# An antibody Fv against ribonuclease P protein component 4

The target is ribonuclease P protein component 4 from a TACK group archaeon, a subunit of the enzyme that trims precursor tRNAs. The site spans a long helix near the N terminus, a shorter helix, and neighbouring strands and loops.

Target sequence: MRSAVATVARERIDLLLNQAEEVLPKSRELSKRYVGLARKISKRTKVRIPREKKHYLCKKCGQPLLGKNARIRLRSPNSRIIISCLACGAIRRYPYRKRV

Starting design: VH: DVQLQESGPSLVKPSQTLSLTCSVTGDVDFFFSVSWIRKFPGNRLEYMGYVFFFPLVYYNPSLKSRISITRDTSKNQYYLDLNSVTTEDTATYYCANYKLTYWGQGTLVTVSA VL: DIVLTQSPATLSVTPGNSVSLSCRASQSVSIYLHWYQQKSHESPRLLIKFARLLSSGIPSRFSGSGSGTDFTLSINSVETEDFGMYFCQQSSSRSPTFGGGTKLEIK

This is the structural model for those sequences.
């Protein structure tokens, strides 16, 4: 049997992350609180945040890297995509691929 | 404020490769990911797979040997290739975002000799 | 694969009456069950996510309930615009699946 604690934790994490995305246009602060709660549950229960969702979130401040929360630039010489969190200034770098 | 549109041939012969393009416009970011779904005659929906912004793909196991889903990030285009088609691949093909909240209009592909 | 069985296959209703549509999963999908509407010549439209959360822009006469294997979509006071196909979809596994659909039609 799977742990009931892990099942509930995964549900709570996914619901909180959904709510963070939904509230972002209205309140960046409330969105950040929902992400913060999801991260606390994840750490306490050792239930990982899905990889797909993890990349949407600023590593430092937790804000969703969506819309006006992030600046995205392509640095051609290094074949890199640079994502800047406009809430806290944190920078994330990804390799650029023309076709996957 | 995101739009997806499927394009490609409406008629494909058995044993050929079905190739479709999903063109995405609107307010999308680097993390935008596309899923392909098809609807058979008789209203059965089948999730085919997705491509994510890292070279991460998922294919429905029932299609794994025949399917390829790719993207061109410079064109905001996503591609479906389905090899060795039969008449049973006749369906309306949709592209959608990963969460299945934005859907294209769908394109009917008929596989017939 | 997780099989989703929808019942009834067809549901005839007079506008103004309320209806419930059933989706049963072959194994637990927790809360990861979503509902879509598809009208003739249109693309699917997300109604309910995570079993019970109303999607943005969806009228409050739609509601969802259930967890695990048994799920219900309810429509209070059906309107003429509600006729069409309704599908459930699970996202619990990496291989998402859809139910066979329920056709809601005018009585």
């Amino acid at each position: 049997m799977r742990s009931a604690v892990a099942t509930v934790a995964r549900e709570r994490i996914d619901l909180l992350l959904n709510q963070a995305e939904e509230v972002l246009p209205k309140s960046r602060e409330l969105s950040k609180r929902y992400v913060g709660l999801a991260r606390k549950i994840s750490k306490r229960t050792k239930v990982r945040i899905p990889r797909e969702k993890k990349h949407y979130l600023c590593k430092k401040c937790g804000q969703p890297l969506l819309g006006k929360n992030a600046r995205i630039r392509l640095r051609s010489p290094n074949s890199r995509i640079i994502i800047s969190c406009l809430a806290c200034g944190a920078i994330r770098r990804y390799p650029y691929r023309k076709r996957v | 404020d995101v739009q997806l549109q499927e394009s490609g041939p409406s008629l494909v012969k058995p044993s050929q490769t079905l190739s479709l393009t999903c063109s995405v416009t609107g307010d999308v970011d680097f993390f935008f990911s596309v899923s392909w779904i098809r609807k058979f005659p008789g209203n059965r929906l089948e999730y085919m797979g997705y491509v994510f912004f890292f070279p991460l793909v998922y294919y429905n196991p029932s299609l794994k040997s025949r399917i390829s889903i790719t993207r061109d990030t410079s064109k905001n285009q996503y591609y479906l290739d389905l090899n060795s088609v039969t008449t049973e691949d006749t369906a309306t093909y949709y592209c959608a975002n990963y969460k299945l909240t934005y859907w294209g209009q769908g394109t009917l592909v008929t596989v017939s000799a | 694969d997780i099989v989703l069985t929808q019942s009834p296959a067809t549901l005839s209703v007079t506008p103004g009456n309320s209806v419930s549509l059933s989706c049963r999963a072959s194994q637990s999908v927790s809360i990861y069950l979503h509902w879509y509407q598809q009208k003739s010549h249109e693309s699917p439209r997300l109604l309910i996510k995570f079993a019970r959360l109303l999607s943005s822009g969806i009228p409050s006469r739609f509601s969802g309930s259930g967890s695990g294997t048994d799920f219900t979509l309810s429509i209070n006071s059906v309107e003429t615009e509600d006729f069409g196909m309704y599908f459930c979809q699970q996202s619990s596994s990496r291989s998402p699946t859809f139910g066979g659909g329920t056709k809601l039609e005018i009585k």

HC and LC mark the binder's heavy and light chains, and residues without a prefix belong to the target. Numbering runs sequentially along each chain and follows no antibody scheme. Every structure and effect here comes from computational prediction, and none is measured. Each step is compared with the parent sequence, the best design up to that point.

## Contacts along the two helices

Step 1. Would HC F53V + LC Y32D be considered an affinity-maturing change?

Result: No, predicted affinity erodes sharply. In the parent, HC F53 rests against H55 and Y94, while LC Y32 hydrogen bonds to D14 and the backbone of R10 and E11. The variant has no reliable pose. Losing two rings and placing an acid near E11 and D14 could both contribute.

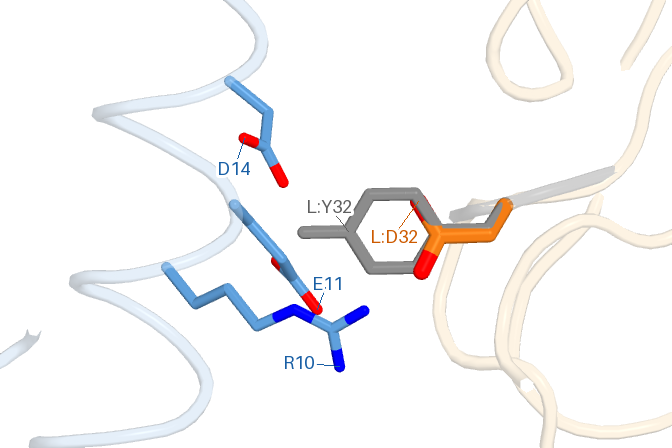
LC Y32D, laid onto the parent's pose near R10, E11 and D14, with the old side chain gray, the new one orange and target residues blue. In every panel, a dashed line is a polar contact in that particular model; the description keeps to bonds found in a majority of the models.

Step 2. Should HC Y50R + LC I31K be avoided?

Result: Yes, modelled binding drops steeply. HC Y50 hydrogen bonds to E52, and LC I31 lies against E11 and L15. Positive charges might seem to suit those glutamates, yet no dependable complex emerges to show what they do.

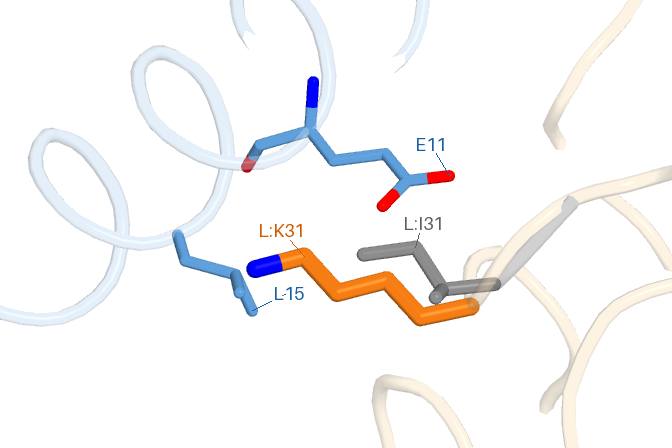
LC I31K, laid onto the parent's pose beside E11 and L15.

Step 3. How does HC F31M + LC Y32N rate as a modification?

Result: Very harmful to predicted binding. HC F31 sits among H55, Y56, I83 and Y94, and the variant cannot be placed with confidence. Methionine lacks the flat ring, and asparagine may be too short to keep the bonds of LC Y32.

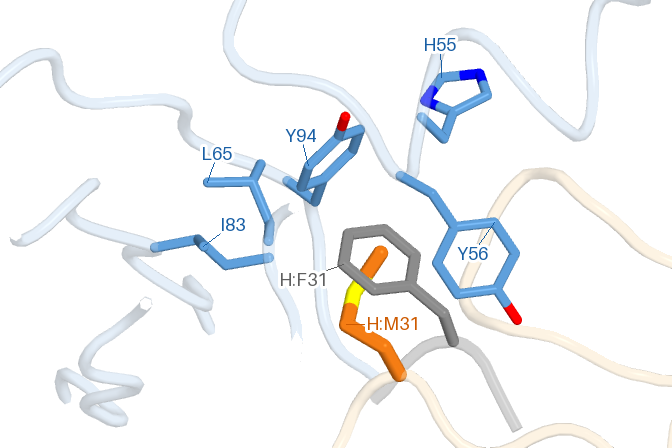
HC F31M with H55, Y56, L65, I83 and Y94.

Step 4. Weaker or stronger: the binder with HC F54W + HC L56E?

Result: Stronger, by prediction. HC W54 keeps the phenylalanine's packing on H55 and Y94 and adds a hydrogen bond to H55. HC L56 only grazes R51 and E52, whereas glutamate forms a salt bridge with R51. Either addition may outweigh the few contacts lost elsewhere. Both substitutions enter the parent sequence.

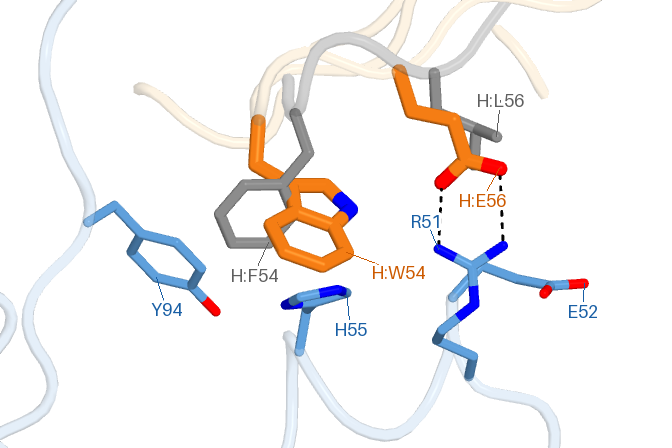
HC F54W + HC L56E with R51, E52, H55 and Y94.

Step 5. Does the HC F52I + LC F50T variant show enhanced affinity over the parent sequence?

Result: No, computed affinity is greatly diminished. HC F52 leans on E52, and LC F50 covers L15 and N18. Smaller, branched side chains probably cover these helix surfaces less well, though no trustworthy pose confirms it.

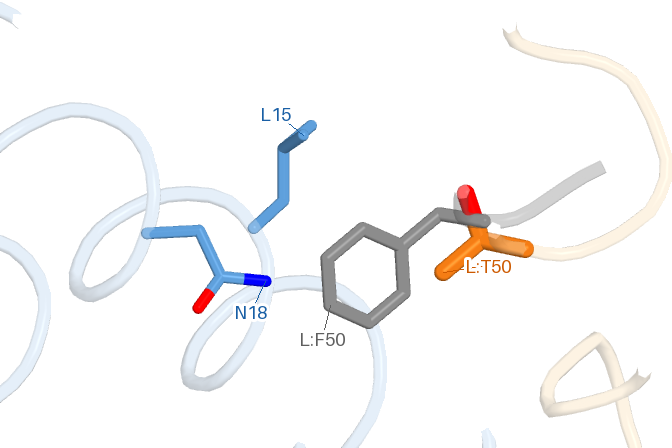
LC F50T beside L15 and N18.

## The hydrophobic face of the strands

Step 6. Is the effect of HC F30L + HC F31Y on affinity positive, negative or null?

Result: Positive in the prediction. Leucine at HC 30 keeps I72 and trades I81 for L74. Tyrosine at HC 31 retains packing on Y56, I72 and I83, reaches L66, and hydrogen bonds to Y56 and the L65 backbone. A ring with a polar tip plausibly suits a greasy patch edged by exposed backbone, although the leucine may share the credit. Both are carried forward.

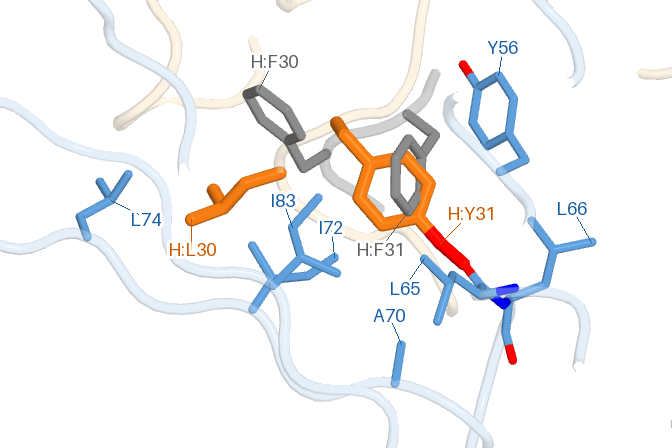
HC F30L + HC F31Y among Y56, L65, L66, A70, I72, L74 and I83.

Step 7. Would HC F53W + LC I31V mature affinity?

Result: No, it is expected to erode affinity. HC W53 keeps Y56, I83 and Y94, adding H55 and a hydrogen bond to Y56. The shorter LC V31 loses L15, and LC K49 loses its bond to N18. These LC losses may outweigh the new HC contacts.

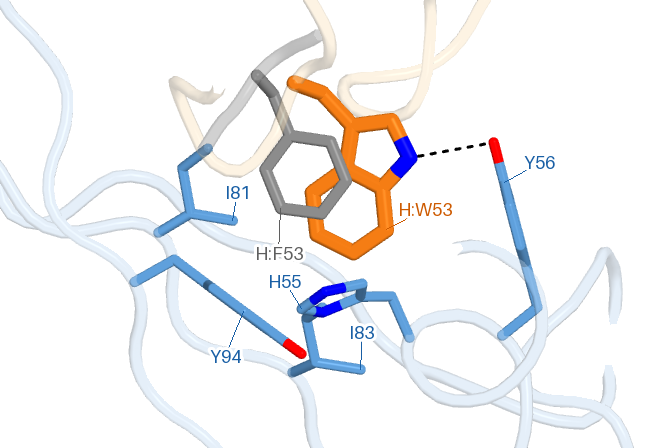
HC F53W with H55, Y56, I81, I83 and Y94.

## CDR-H2 and the LC contacts

Step 8. Should HC F52L + LC I31R be avoided?

Result: Yes, predicted binding falls a long way. HC L52 no longer holds E52. LC R31 touches E11 without forming a salt bridge and gives up L15, so the charge appears to bring no return. The bond from LC K49 to N18 is also lost.

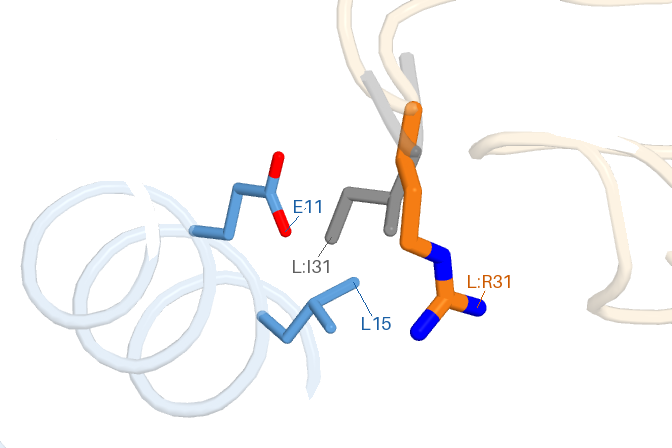
LC I31R beside E11 and L15.

Step 9. How does HC W54N + LC F50T rate?

Result: Most likely very harmful to modelled binding. HC W54 spans E52, H55, Y56 and Y94, but asparagine reaches only Y94. LC T50 gains a hydrogen bond to N18, while LC K49 loses its own and L15 is uncovered. Small polar groups seem poor replacements for these rings.

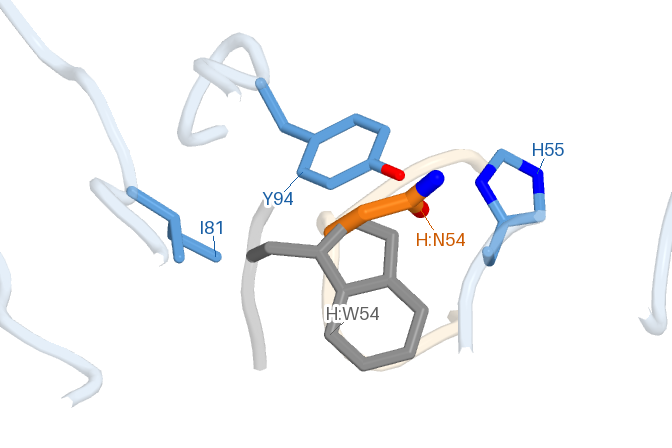
HC W54N near H55, I81 and Y94, with the parent laid onto the new pose.

Step 10. Weaker or stronger: the binder with HC W54P + HC P55G?

Result: Weaker, as computed. HC P54 keeps H55 and Y94 but misses E52 and Y56, and HC G55 gives up a faint contact with P95. HC Y31 also loses its bond to L65. Reduced coverage and an altered loop backbone are both possible causes.

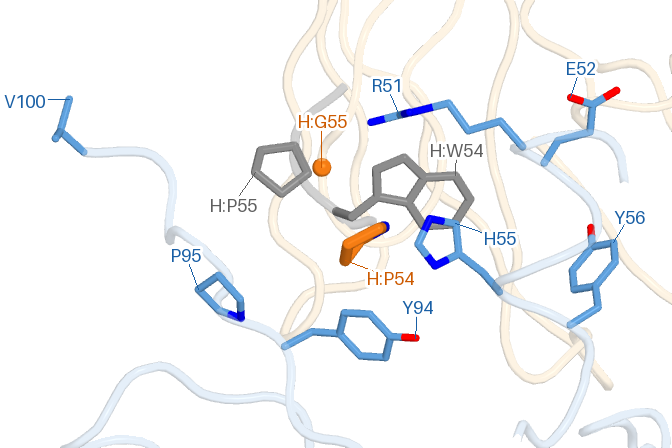
HC W54P + HC P55G with R51, E52, H55, Y56, Y94, P95 and V100.

Step 11. Does HC F52Y + LC Y32A enhance affinity over the parent sequence?

Result: No, predicted affinity is much lower. HC Y52 meets E52 as phenylalanine does, whereas LC A32 loses both the packing and the hydrogen bond at D14. That points to the alanine, though the pair is not separated.

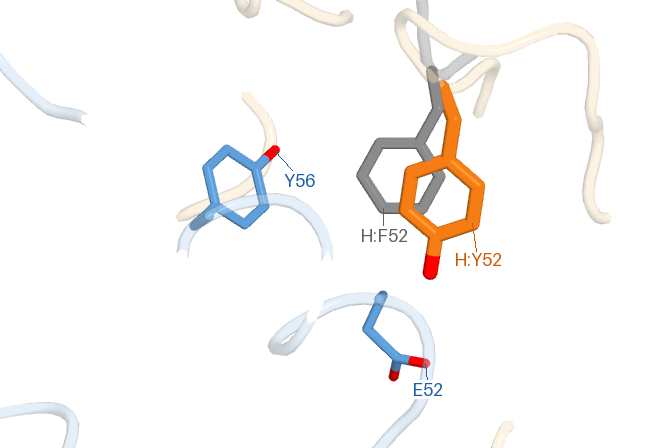
HC F52Y beside E52 and Y56.

Step 12. Is the effect of HC F53L + HC Y98G positive, negative or null?

Result: Strongly negative for predicted affinity. HC L53 touches only I81, leaving Y56, I83 and Y94, and HC G98 drops a marginal contact with E52. The binder shifts and several CDR-H1 contacts disappear, suggesting that one or both rings help set its position.

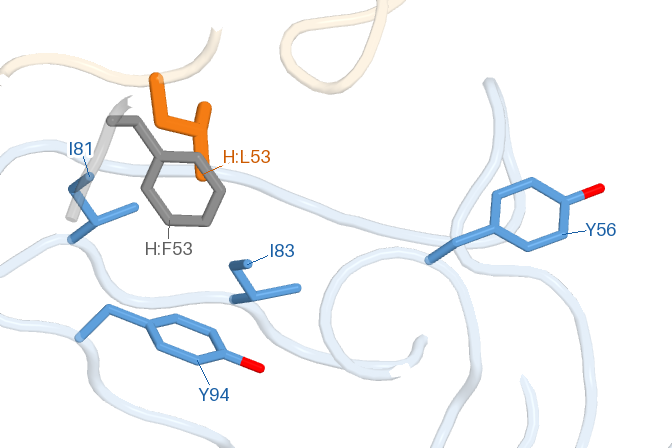
HC F53L with Y56, I81, I83 and Y94.

## The CDR1 loops

Step 13. Would HC D29G + LC Y32R count as affinity maturation?

Result: No, predicted affinity stays about flat, and the parent is kept. HC G29 loses the contact with I72. LC R32 replaces the hydrogen bond to D14 with a salt bridge, but sits near the like charge of R10. Gains and losses may cancel. Arginine, like tyrosine, is long enough to reach D14.

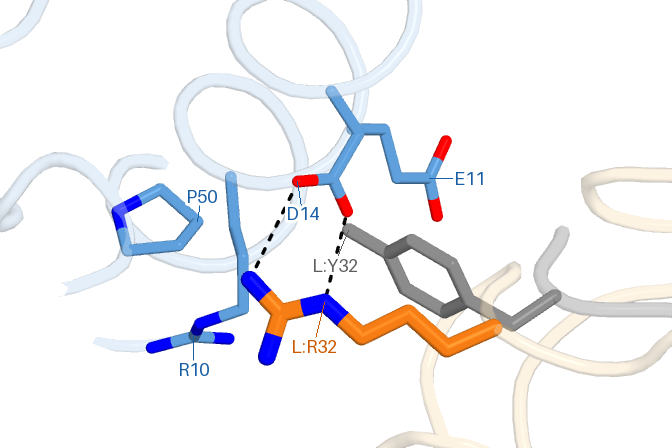
LC Y32R with R10, E11, D14 and P50.

Step 14. Should HC L30S + HC F32Y be avoided?

Result: No, it boosts predicted binding. Serine at HC 30 lets go of I72 and L74. HC F32 has no stable contact, but tyrosine there packs against Y56, L66 and I83 and takes over the L65 backbone bond from HC Y31. HC D27 and HC V28 now reach G67. The loop appears to settle differently, which either substitution could enable. Both join the parent sequence.

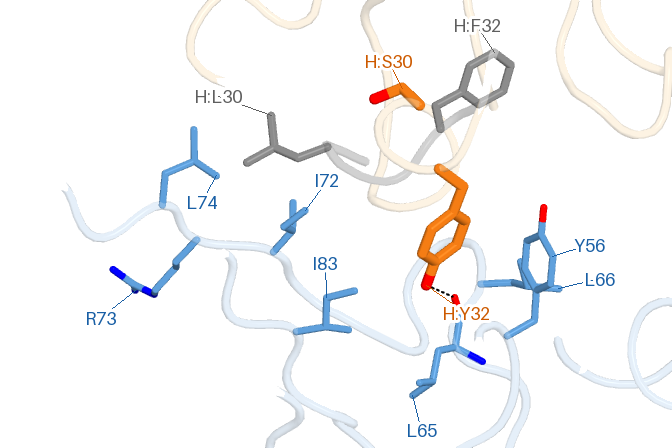
HC L30S + HC F32Y with Y56, L65, L66, I72, R73, L74 and I83.

Step 15. How does HC D29W + HC Y31I rate?

Result: Most likely harmful to predicted binding. HC D29 contacts L66 and hydrogen bonds to the G67 backbone, while tryptophan lies on I72, L74 and I81 instead. HC I31 loses I72, and HC D27 and HC V28 come away from G67. The added hydrophobic packing apparently fails to replace the hold on this loop.

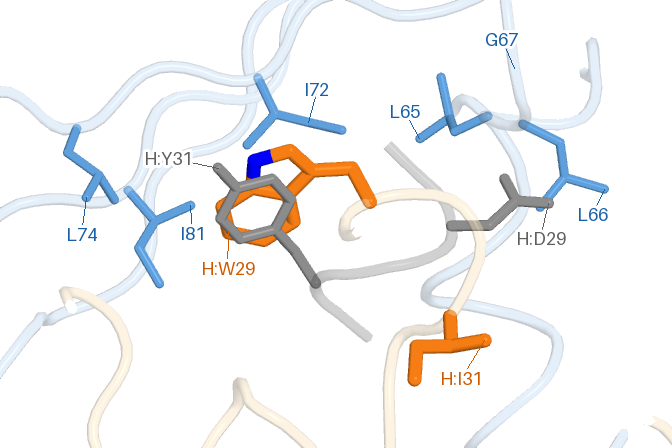
HC D29W + HC Y31I with L65, L66, G67, I72, L74 and I81.

## The whole interface

The best design comes from step 14 and carries HC F30S + HC F31Y + HC F32Y + HC F54W + HC L56E. Its modelled interface is confident, and its predicted binding is far better than at the start.

Final design: VH: DVQLQESGPSLVKPSQTLSLTCSVTGDVDSYYSVSWIRKFPGNRLEYMGYVFFWPEVYYNPSLKSRISITRDTSKNQYYLDLNSVTTEDTATYYCANYKLTYWGQGTLVTVSA VL: DIVLTQSPATLSVTPGNSVSLSCRASQSVSIYLHWYQQKSHESPRLLIKFARLLSSGIPSRFSGSGSGTDFTLSINSVETEDFGMYFCQQSSSRSPTFGGGTKLEIK

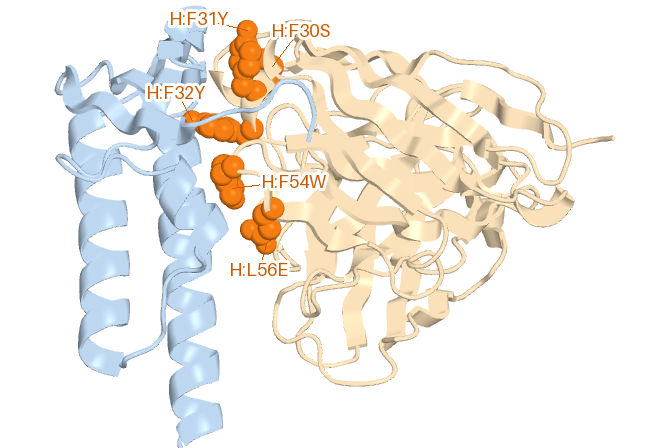
The final complex, with the target pale blue, the binder pale orange and side chains that differ from the start as orange spheres.

Because every step pairs two substitutions, preferences at single positions are inferences. The predictions favor aromatic rings at HC 52, 53 and 54, covering E52, H55, Y56, I83 and Y94, with tryptophan at HC 54 and an acid at HC 56 facing R51. In CDR-H1 they favor a tyrosine that packs near Y56 and L66 while bonding to the L65 backbone, along with the contacts of HC 27 to 29 at G67. HC 30 can be small.

On the long helix, they favor hydrophobic cover for L15 from LC I31 and LC F50, and a long hydrogen bond donor at LC 32 for D14. The unchanged HC K99 and LC K49 pair with E21 and E22, while the HC framework holds R99 and V100.

The predictions argue against shrinking the CDR-H2 rings or LC F50, placing short side chains at LC 32 or a positive charge at LC 31, and trading the G67 contacts for hydrophobic bulk.